User: A lone arginine in a loop stands out among the helices at this site on an anti-sigma factor antagonist from Pseudomonadota. I have the target and an 86-residue minibinder, each numbered from its first residue.

Target: MRVAKEVRDDRTVLSIQEDRIDAHNSGELKDVVLKTLEGGAQNVVIDLARVQFIDSSGLGALLSGYKNASLRSSGFALAGLQPRVRSMFELTRLHRVFDIYPSLQLALSA

Starting binder: SLEEIFKEIFKEAGVEFSFSKKGYVTFYLPKSKKKDYIRIYYNYLNGKAPVFKIESNDGKSDYIDLDFLFDMLEFLLEIYKKEEKQ

Predicted starting complex, target first:
Amino acid sequence: MRVAKEVRDDRTVLSIQEDRIDAHNSGELKDVVLKTLEGGAQNVVIDLARVQFIDSSGLGALLSGYKNASLRSSGFALAGLQPRVRSMFELTRLHRVFDIYPSLQLALSA
Amino acid sequence: SLEEIFKEIFKEAGVEFSFSKKGYVTFYLPKSKKKDYIRIYYNYLNGKAPVFKIESNDGKSDYIDLDFLFDMLEFLLEIYKKEEKQ
Repeated sequence: MRVAKEVRDDRTVLSIQEDRIDAHNSGELKDVVLKTLEGGAQNVVIDLARVQFIDSSGLGALLSGYKNASLRSSGFALAGLQPRVRSMFELTRLHRVFDIYPSLQLALSA
Repeated sequence: SLEEIFKEIFKEAGVEFSFSKKGYVTFYLPKSKKKDYIRIYYNYLNGKAPVFKIESNDGKSDYIDLDFLFDMLEFLLEIYKKEEKQ
């Protein structure tokens, strides 16, 4: 999985460089997030601006990241959901679980 | 059975729910003035692994697997418990 990592103050940005998150790569997403949290990241921001599609495996990986961040008292936020991806969060009502921002810049200015 | 499992989960969470003889359960999300709900179709075993159809009150639907279903329920029902306490 192609992921660009950027550290900005107390925030670590993981920008997903894939068009899809599904069963083929959701395990890699889960691992990257866990590794970032184990490395001591205090606030993780997942930039999904390039992601065009997500299925339940991808959502499960993000929930795992949320769980692990919560256990460490770390922040966990999502940014830049495209309409189709946002619809999946809305269907499952998981948009009520995550802190979601319209863009990475807005997530970073909060 | 899945029906008994869902019944225990929803009773413990204190949410309103109902079963249909058509093979689905509906549970209602609290603090919504417009009966916001999620419907889970659990009588679908056509494939290599069990999948569930999930449908919301706006007519949108998709398929999810067993592990995600229980993760989703855990998070949703925990959030609603917190909202009731506030």

How do they meet?

Model: Every structure and outcome here is predicted, and none rests on a measurement. That arginine, target Arg93, lies against binder Leu29, Ile38 and Leu76, forms a salt bridge with Asp36, and hydrogen-bonds to Asn57 and the backbone of Tyr37. The binder's second helix covers a largely hydrophobic patch that includes target Leu59, Leu63, Leu94 and Val97.

User: True or false: the mutation S56I would boost the binder's affinity.

Model: False; predicted affinity falls sharply. Binder Ser56, on the fourth strand, only grazes target Leu91 and Arg93, and with isoleucine no reliable binding arrangement emerges. A bulky, branched side chain may not fit so near the arginine. The starting design remains the running best.

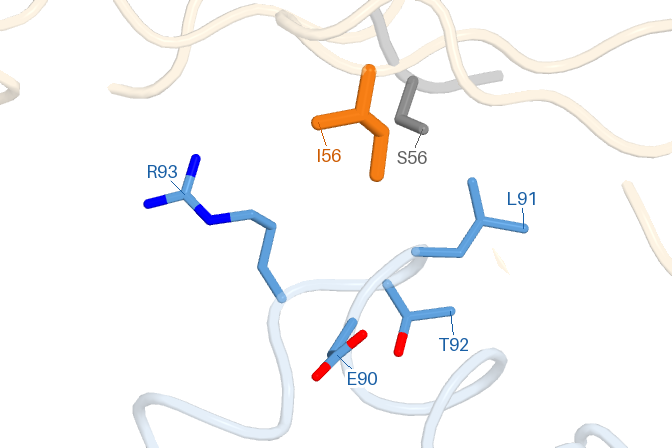
S56I is shown near target Leu91 and Arg93, with the old side chain gray, the new one orange and target residues blue. Here and below, any dashes link polar atoms that lie close in one sampled model; the text follows the consensus of the predictions, so the two can differ.

User: Does I38L make the binder less effective?

Model: No, it is predicted to be more effective. Either residue at this third-strand position rests against target Arg93, but with leucine, binder Ser56 also hydrogen-bonds to that arginine. Moving the branch point away from the backbone may let the arginine settle better. I38L is carried forward.

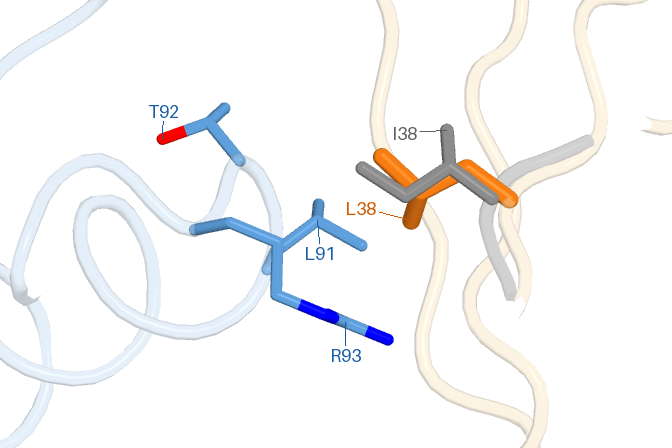
I38L is shown with target Leu91, Thr92 and Arg93.

User: Rank Y37L against the running best: which binds more strongly?

Model: Neither; they look equivalent in the predictions. Binder residue 37, on the third strand, hydrogen-bonds to target Arg93 through its backbone, which leucine does too. Binder Asp36 adds some packing against the arginine, to no evident benefit. Tyr37 stays.

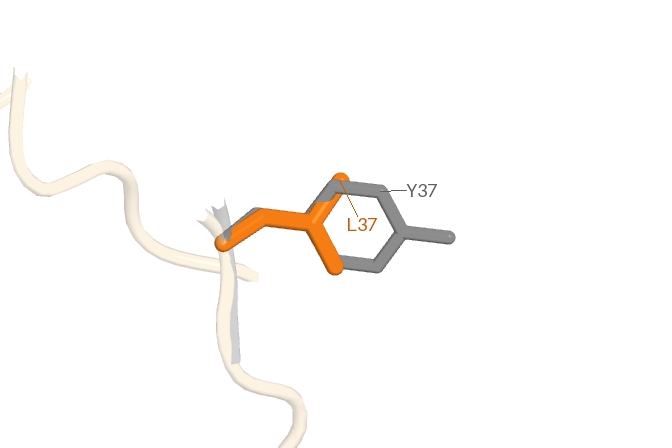
Y37L is shown with no target residue close enough to be drawn.

User: Is F75V a gain or a loss for binding?

Model: A predicted gain. On the binder's second helix, valine touches target Leu63, Tyr66, Lys67 and Val97, just as phenylalanine does. The contacts therefore don't explain the gain, though a compact hydrophobic group may fit with less crowding. F75V joins the running best.

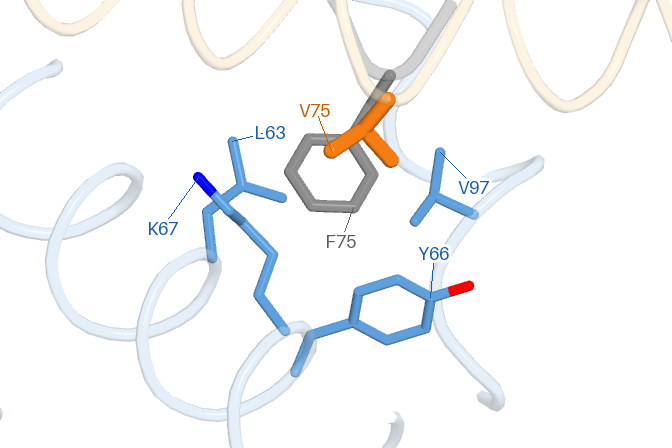
F75V is shown with target Leu63, Tyr66, Lys67 and Val97.

User: True or false: E74D would raise affinity.

Model: False; computed affinity stays level. Binder Glu74, on the same helix, forms a salt bridge with target Lys67, and so does the shorter aspartate. The flexible lysine can presumably reach either acid. Glu74 is retained.

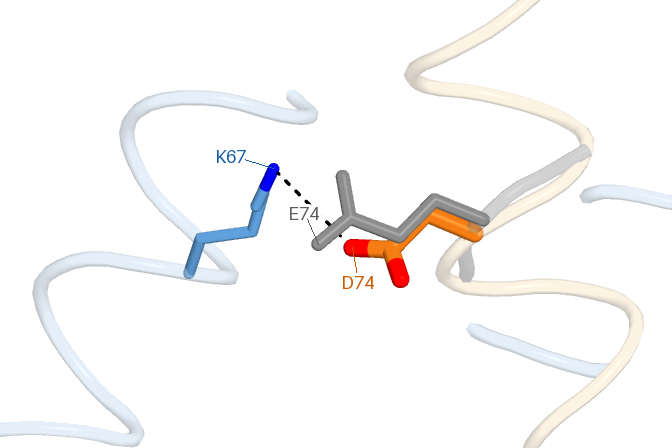
E74D is shown with target Lys67.

User: Does N57Q weaken the binder?

Model: No; it is expected to bind equally well. Asn57, in a binder loop, hydrogen-bonds to target Arg93. Glutamine offers the same amide on a longer arm and preserves that bond, so the loop seems to accommodate either length. The running best is unchanged.

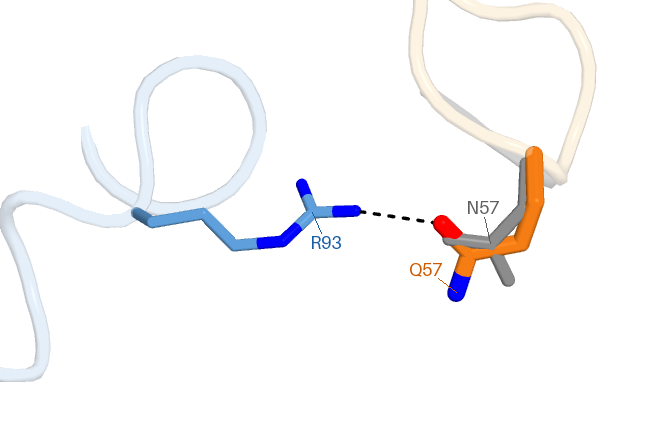
N57Q is shown with target Arg93.

User: Which binds more strongly, D62F/V75R or the running best?

Model: The running best, by a wide predicted margin. Binder Asp62, on the fifth strand, lies against target Met88, while Val75 sits among target Leu63, Tyr66, Lys67 and Val97. The candidate yields no trustworthy complex. A long, positive side chain in hydrophobic surroundings beside a lysine is a plausible cause, but the new ring at 62 could also be responsible. Both mutations are dropped.

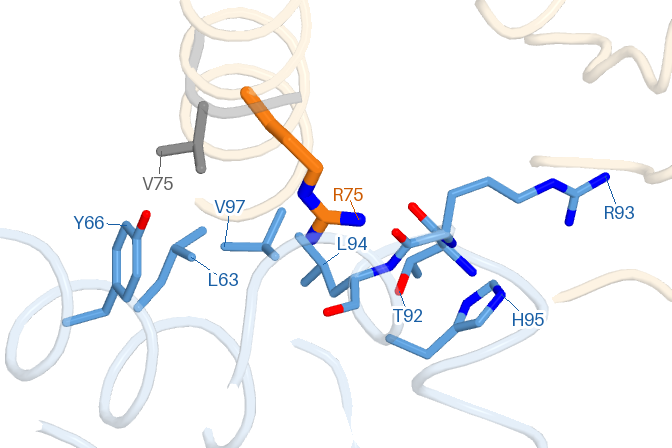
V75R, laid onto the earlier design's pose, is shown with target residues including Leu63, Tyr66 and Val97.

User: Would you call K60N/I64V a gain or a loss?

Model: A wash, by prediction. Both lie on the binder's fifth strand. Lys60, initially paired with target Glu90, now only brushes target Ser87 and Leu91, and asparagine brushes just Leu91. Valine at 64 keeps isoleucine's contact with target Ser56. Binder Asp36 gains a salt bridge to target Arg96, while binder Ile54 leaves target Leu91. Neither mutation is kept.

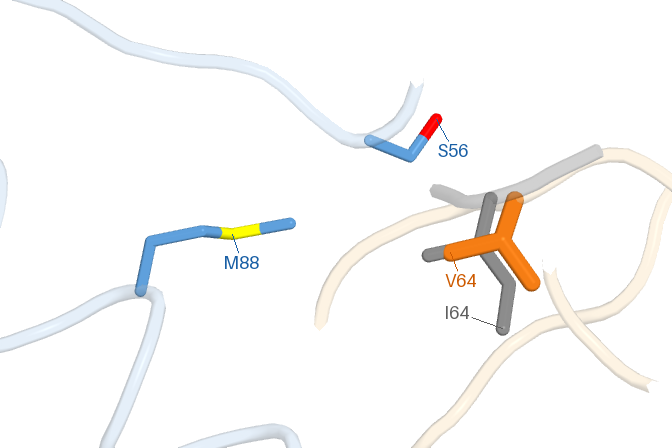
I64V is shown with target Ser56 and Met88.

User: True or false: F68I/E74R would strengthen binding.

Model: False; modelled affinity goes down. Phe68, on the binder's second helix, spans target Ser56, Leu59, Gly60, Leu63, Thr92 and Leu94, whereas isoleucine reaches only Ser56 and Gly60. Arginine at 74 gives up the salt bridge to target Lys67 and finds no lasting partner. Lost hydrophobic cover and lost charge pairing could each contribute, and the pair is discarded.

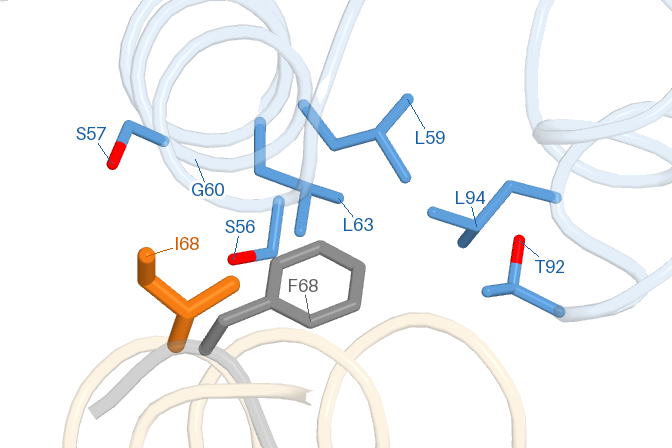
F68I is shown with target residues including Leu59, Gly60, Leu63 and Leu94.

User: Is the binder less effective with E55D/K60L?

Model: Yes, less effective in the predictions. Binder residue 55, on the fourth strand, skims target Leu91 as either acid. Leucine at 60 makes fuller contact than lysine with target Ser87 and Leu91, and binder Asp58 gains a salt bridge to target Arg93. These contacts don't account for the decline, and neither mutation can be singled out. The running best stands.

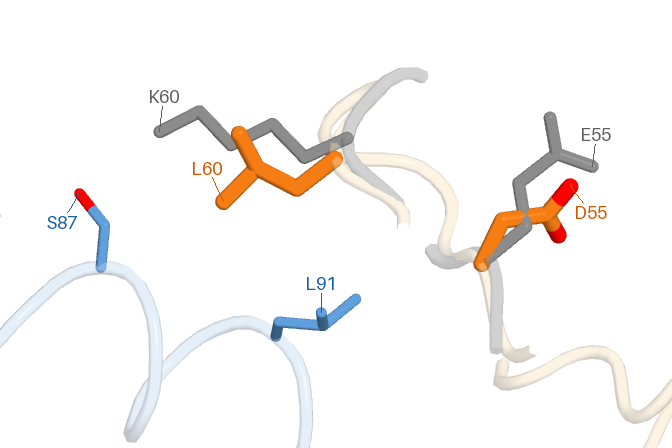
K60L and E55D are shown with target Ser87 and Leu91.

User: How does K31D/L76V rank against the running best?

Model: The candidate is predicted to bind more strongly. Binder residue 31, in a loop, has no persistent target contact before or after. On the second helix, valine at 76 keeps leucine's contact with target Arg93, and binder Ile79 now also meets target Arg96. The smaller side chain may let the helix settle closer, or the added negative charge may suit this arginine-bearing surface. The credit can't be divided, and both mutations are carried forward.

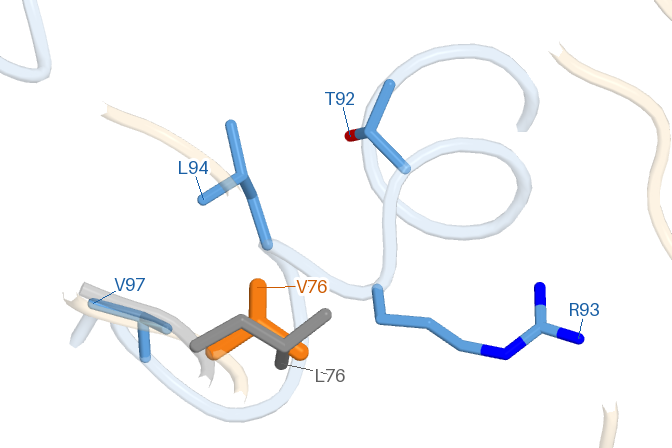
L76V is shown with target Thr92, Arg93, Leu94 and Val97.

User: Is S61L/F68L a gain or a loss?

Model: A predicted loss. On the binder's fifth strand, Ser61 grazes target Leu91, while leucine there leans on target Thr92. At 68, leucine holds only target Ser56, giving up Leu59, Gly60, Thr92 and Leu94.

The binder's sheet contacts also shift. Asp36 gains packing against target Arg93, Leu38 meets target Thr92, and Ser56 hydrogen-bonds to the backbone of target Leu91. Meanwhile Tyr37, Ile54 and Asp62 lose target Arg93, Leu91 and Met88, respectively. Both candidates lacking the ring at 68 fare worse, suggesting it matters, though each carries another mutation. This pair is set aside.

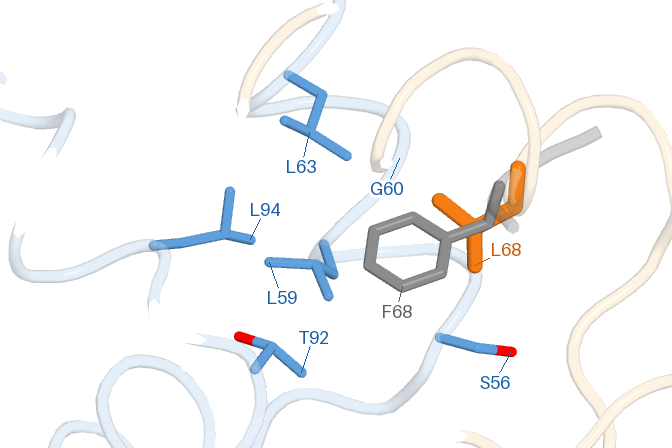
F68L is shown with target residues including Ser56, Leu59, Gly60 and Leu94.

User: True or false: L45N/K60R would increase affinity.

Model: False; expected affinity is about the same. Binder loop residue 45 makes no sustained target contact either way. Arginine at 60 turns lysine's glancing contacts into a hydrogen bond with target Ser87 and a salt bridge with target Glu90. Such bonds at an edge may barely repay the cost of displacing water. Neither mutation is adopted.

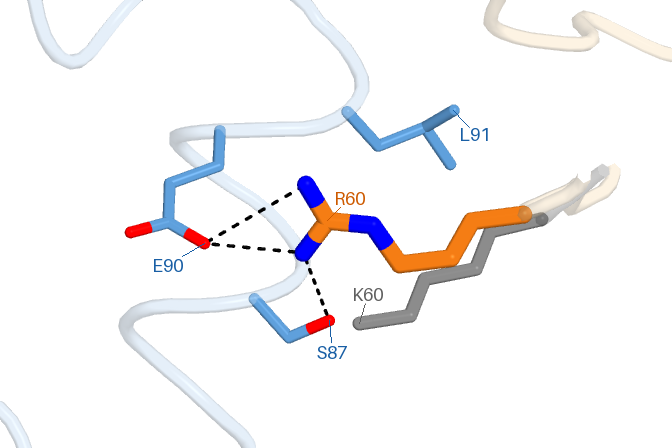
K60R is shown with target Ser87, Glu90 and Leu91.

User: Does S61G make the binder less effective?

Model: No; it is equally effective as modelled. Serine and glycine at this binder position both just skim target Leu91, so the hydroxyl apparently contributes little. Ser61 stays.

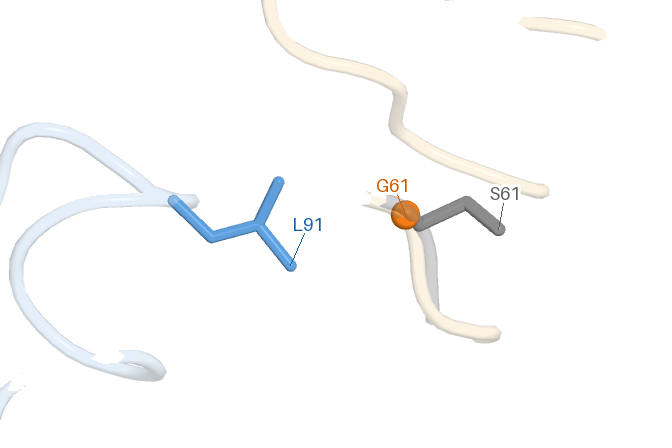
S61G is shown with target Leu91.

User: Rank S56I, now made in the current running best, against that design.

Model: The running best is predicted to bind far more strongly. Binder Ser56 now hydrogen-bonds to target Arg93, which isoleucine's side chain cannot do, and again no dependable complex emerges. Since this mutation also fares badly in the starting design, which lacks that bond, crowding or a disturbed strand probably contributes. Serine is retained.

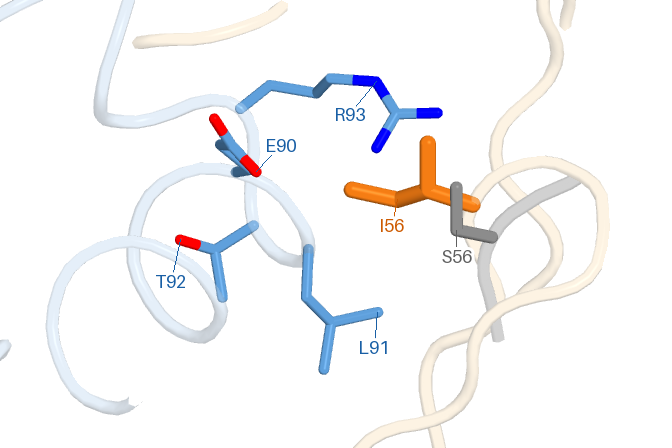
S56I, laid onto the earlier design's pose, is shown with target Glu90, Leu91, Thr92 and Arg93.

User: Is L38F/E83M a gain or a loss?

Model: A large predicted loss. Phenylalanine at binder position 38 still touches target Arg93, but methionine at 83, on the second helix, loses the salt bridge to target Arg96 and finds no stable substitute. Binder Leu29 and Asp36 pick up Arg96, and binder Asp71 meets target Leu63. However, binder Asp62, Ile64 and Phe68 lose target Met88, Ser56 and Leu94, respectively. The larger ring may shift the binder, the missing charge may loosen it, or both. Neither mutation is kept.

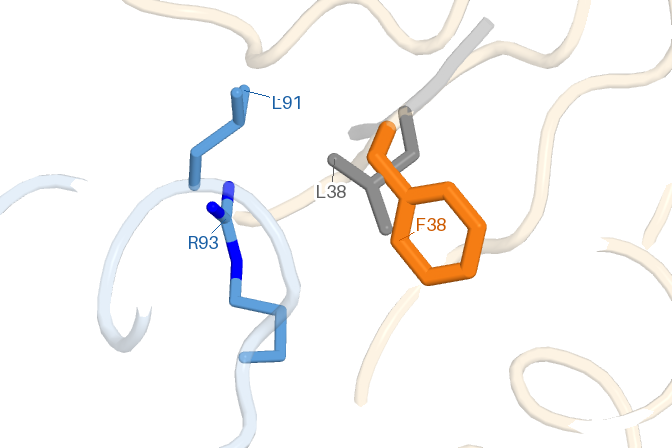
L38F is shown with target Leu91 and Arg93.

User: True or false: I64V alone would boost affinity.

Model: False; predicted affinity holds level. Valine, like isoleucine, rests against target Ser56. Binder Ile54 again loses target Leu91, with no apparent penalty. The extra carbon at 64 seems dispensable, and the running best is unchanged.

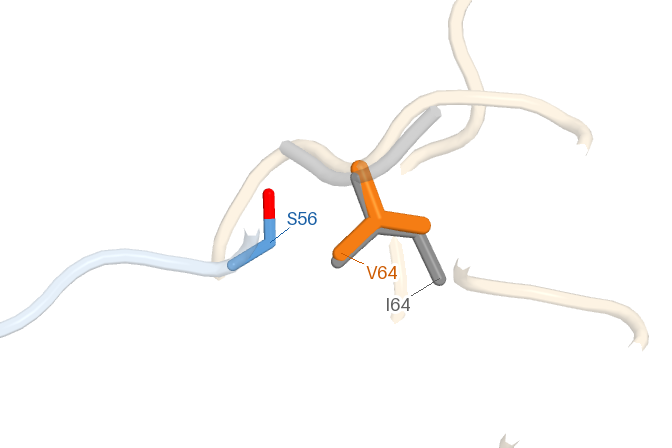
I64V is shown with target Ser56.

User: Which design is best overall?

Model: The one carrying K31D/I38L/F75V/L76V. It is predicted to bind far better than the start, with a confidently modelled interface.

Final binder: SLEEIFKEIFKEAGVEFSFSKKGYVTFYLPDSKKKDYLRIYYNYLNGKAPVFKIESNDGKSDYIDLDFLFDMLEVVLEIYKKEEKQ

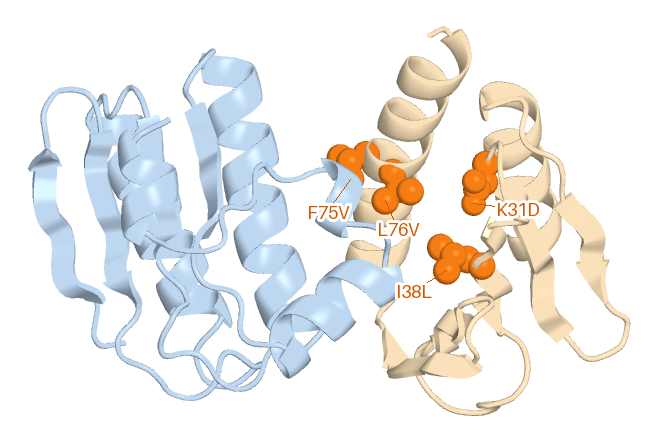
The whole final complex is shown with the target pale blue, the binder pale orange and side chains that differ from the start as orange spheres.

User: What does this target want from a binder?

Model: The predictions favor a close-fitting cradle for target Arg93. Binder Leu29, Leu38 and Val76 flank it, Asp36 answers its charge, and Ser56, an amide at 57 and the backbone at 37 supply hydrogen bonds.

Over the target's hydrophobic patch, they favor compact valine at binder position 75 and probably a broad aromatic ring at 68, supported by Met72 and Ile79. Acids at binder positions 71 and 74 pair with target Lys67, while binder Glu83 and Tyr80 engage target Arg96. Binder positions 37, 61 and 64 tolerate the smaller residues tried, and extra contacts from 60 bring no evident gain.

The clearest thing to avoid is isoleucine at binder position 56. On less certain evidence from paired mutations, the predictions also disfavor shrinking 68, placing arginine at 74 or 75, putting phenylalanine at 38 or 62, and removing the acid at 83.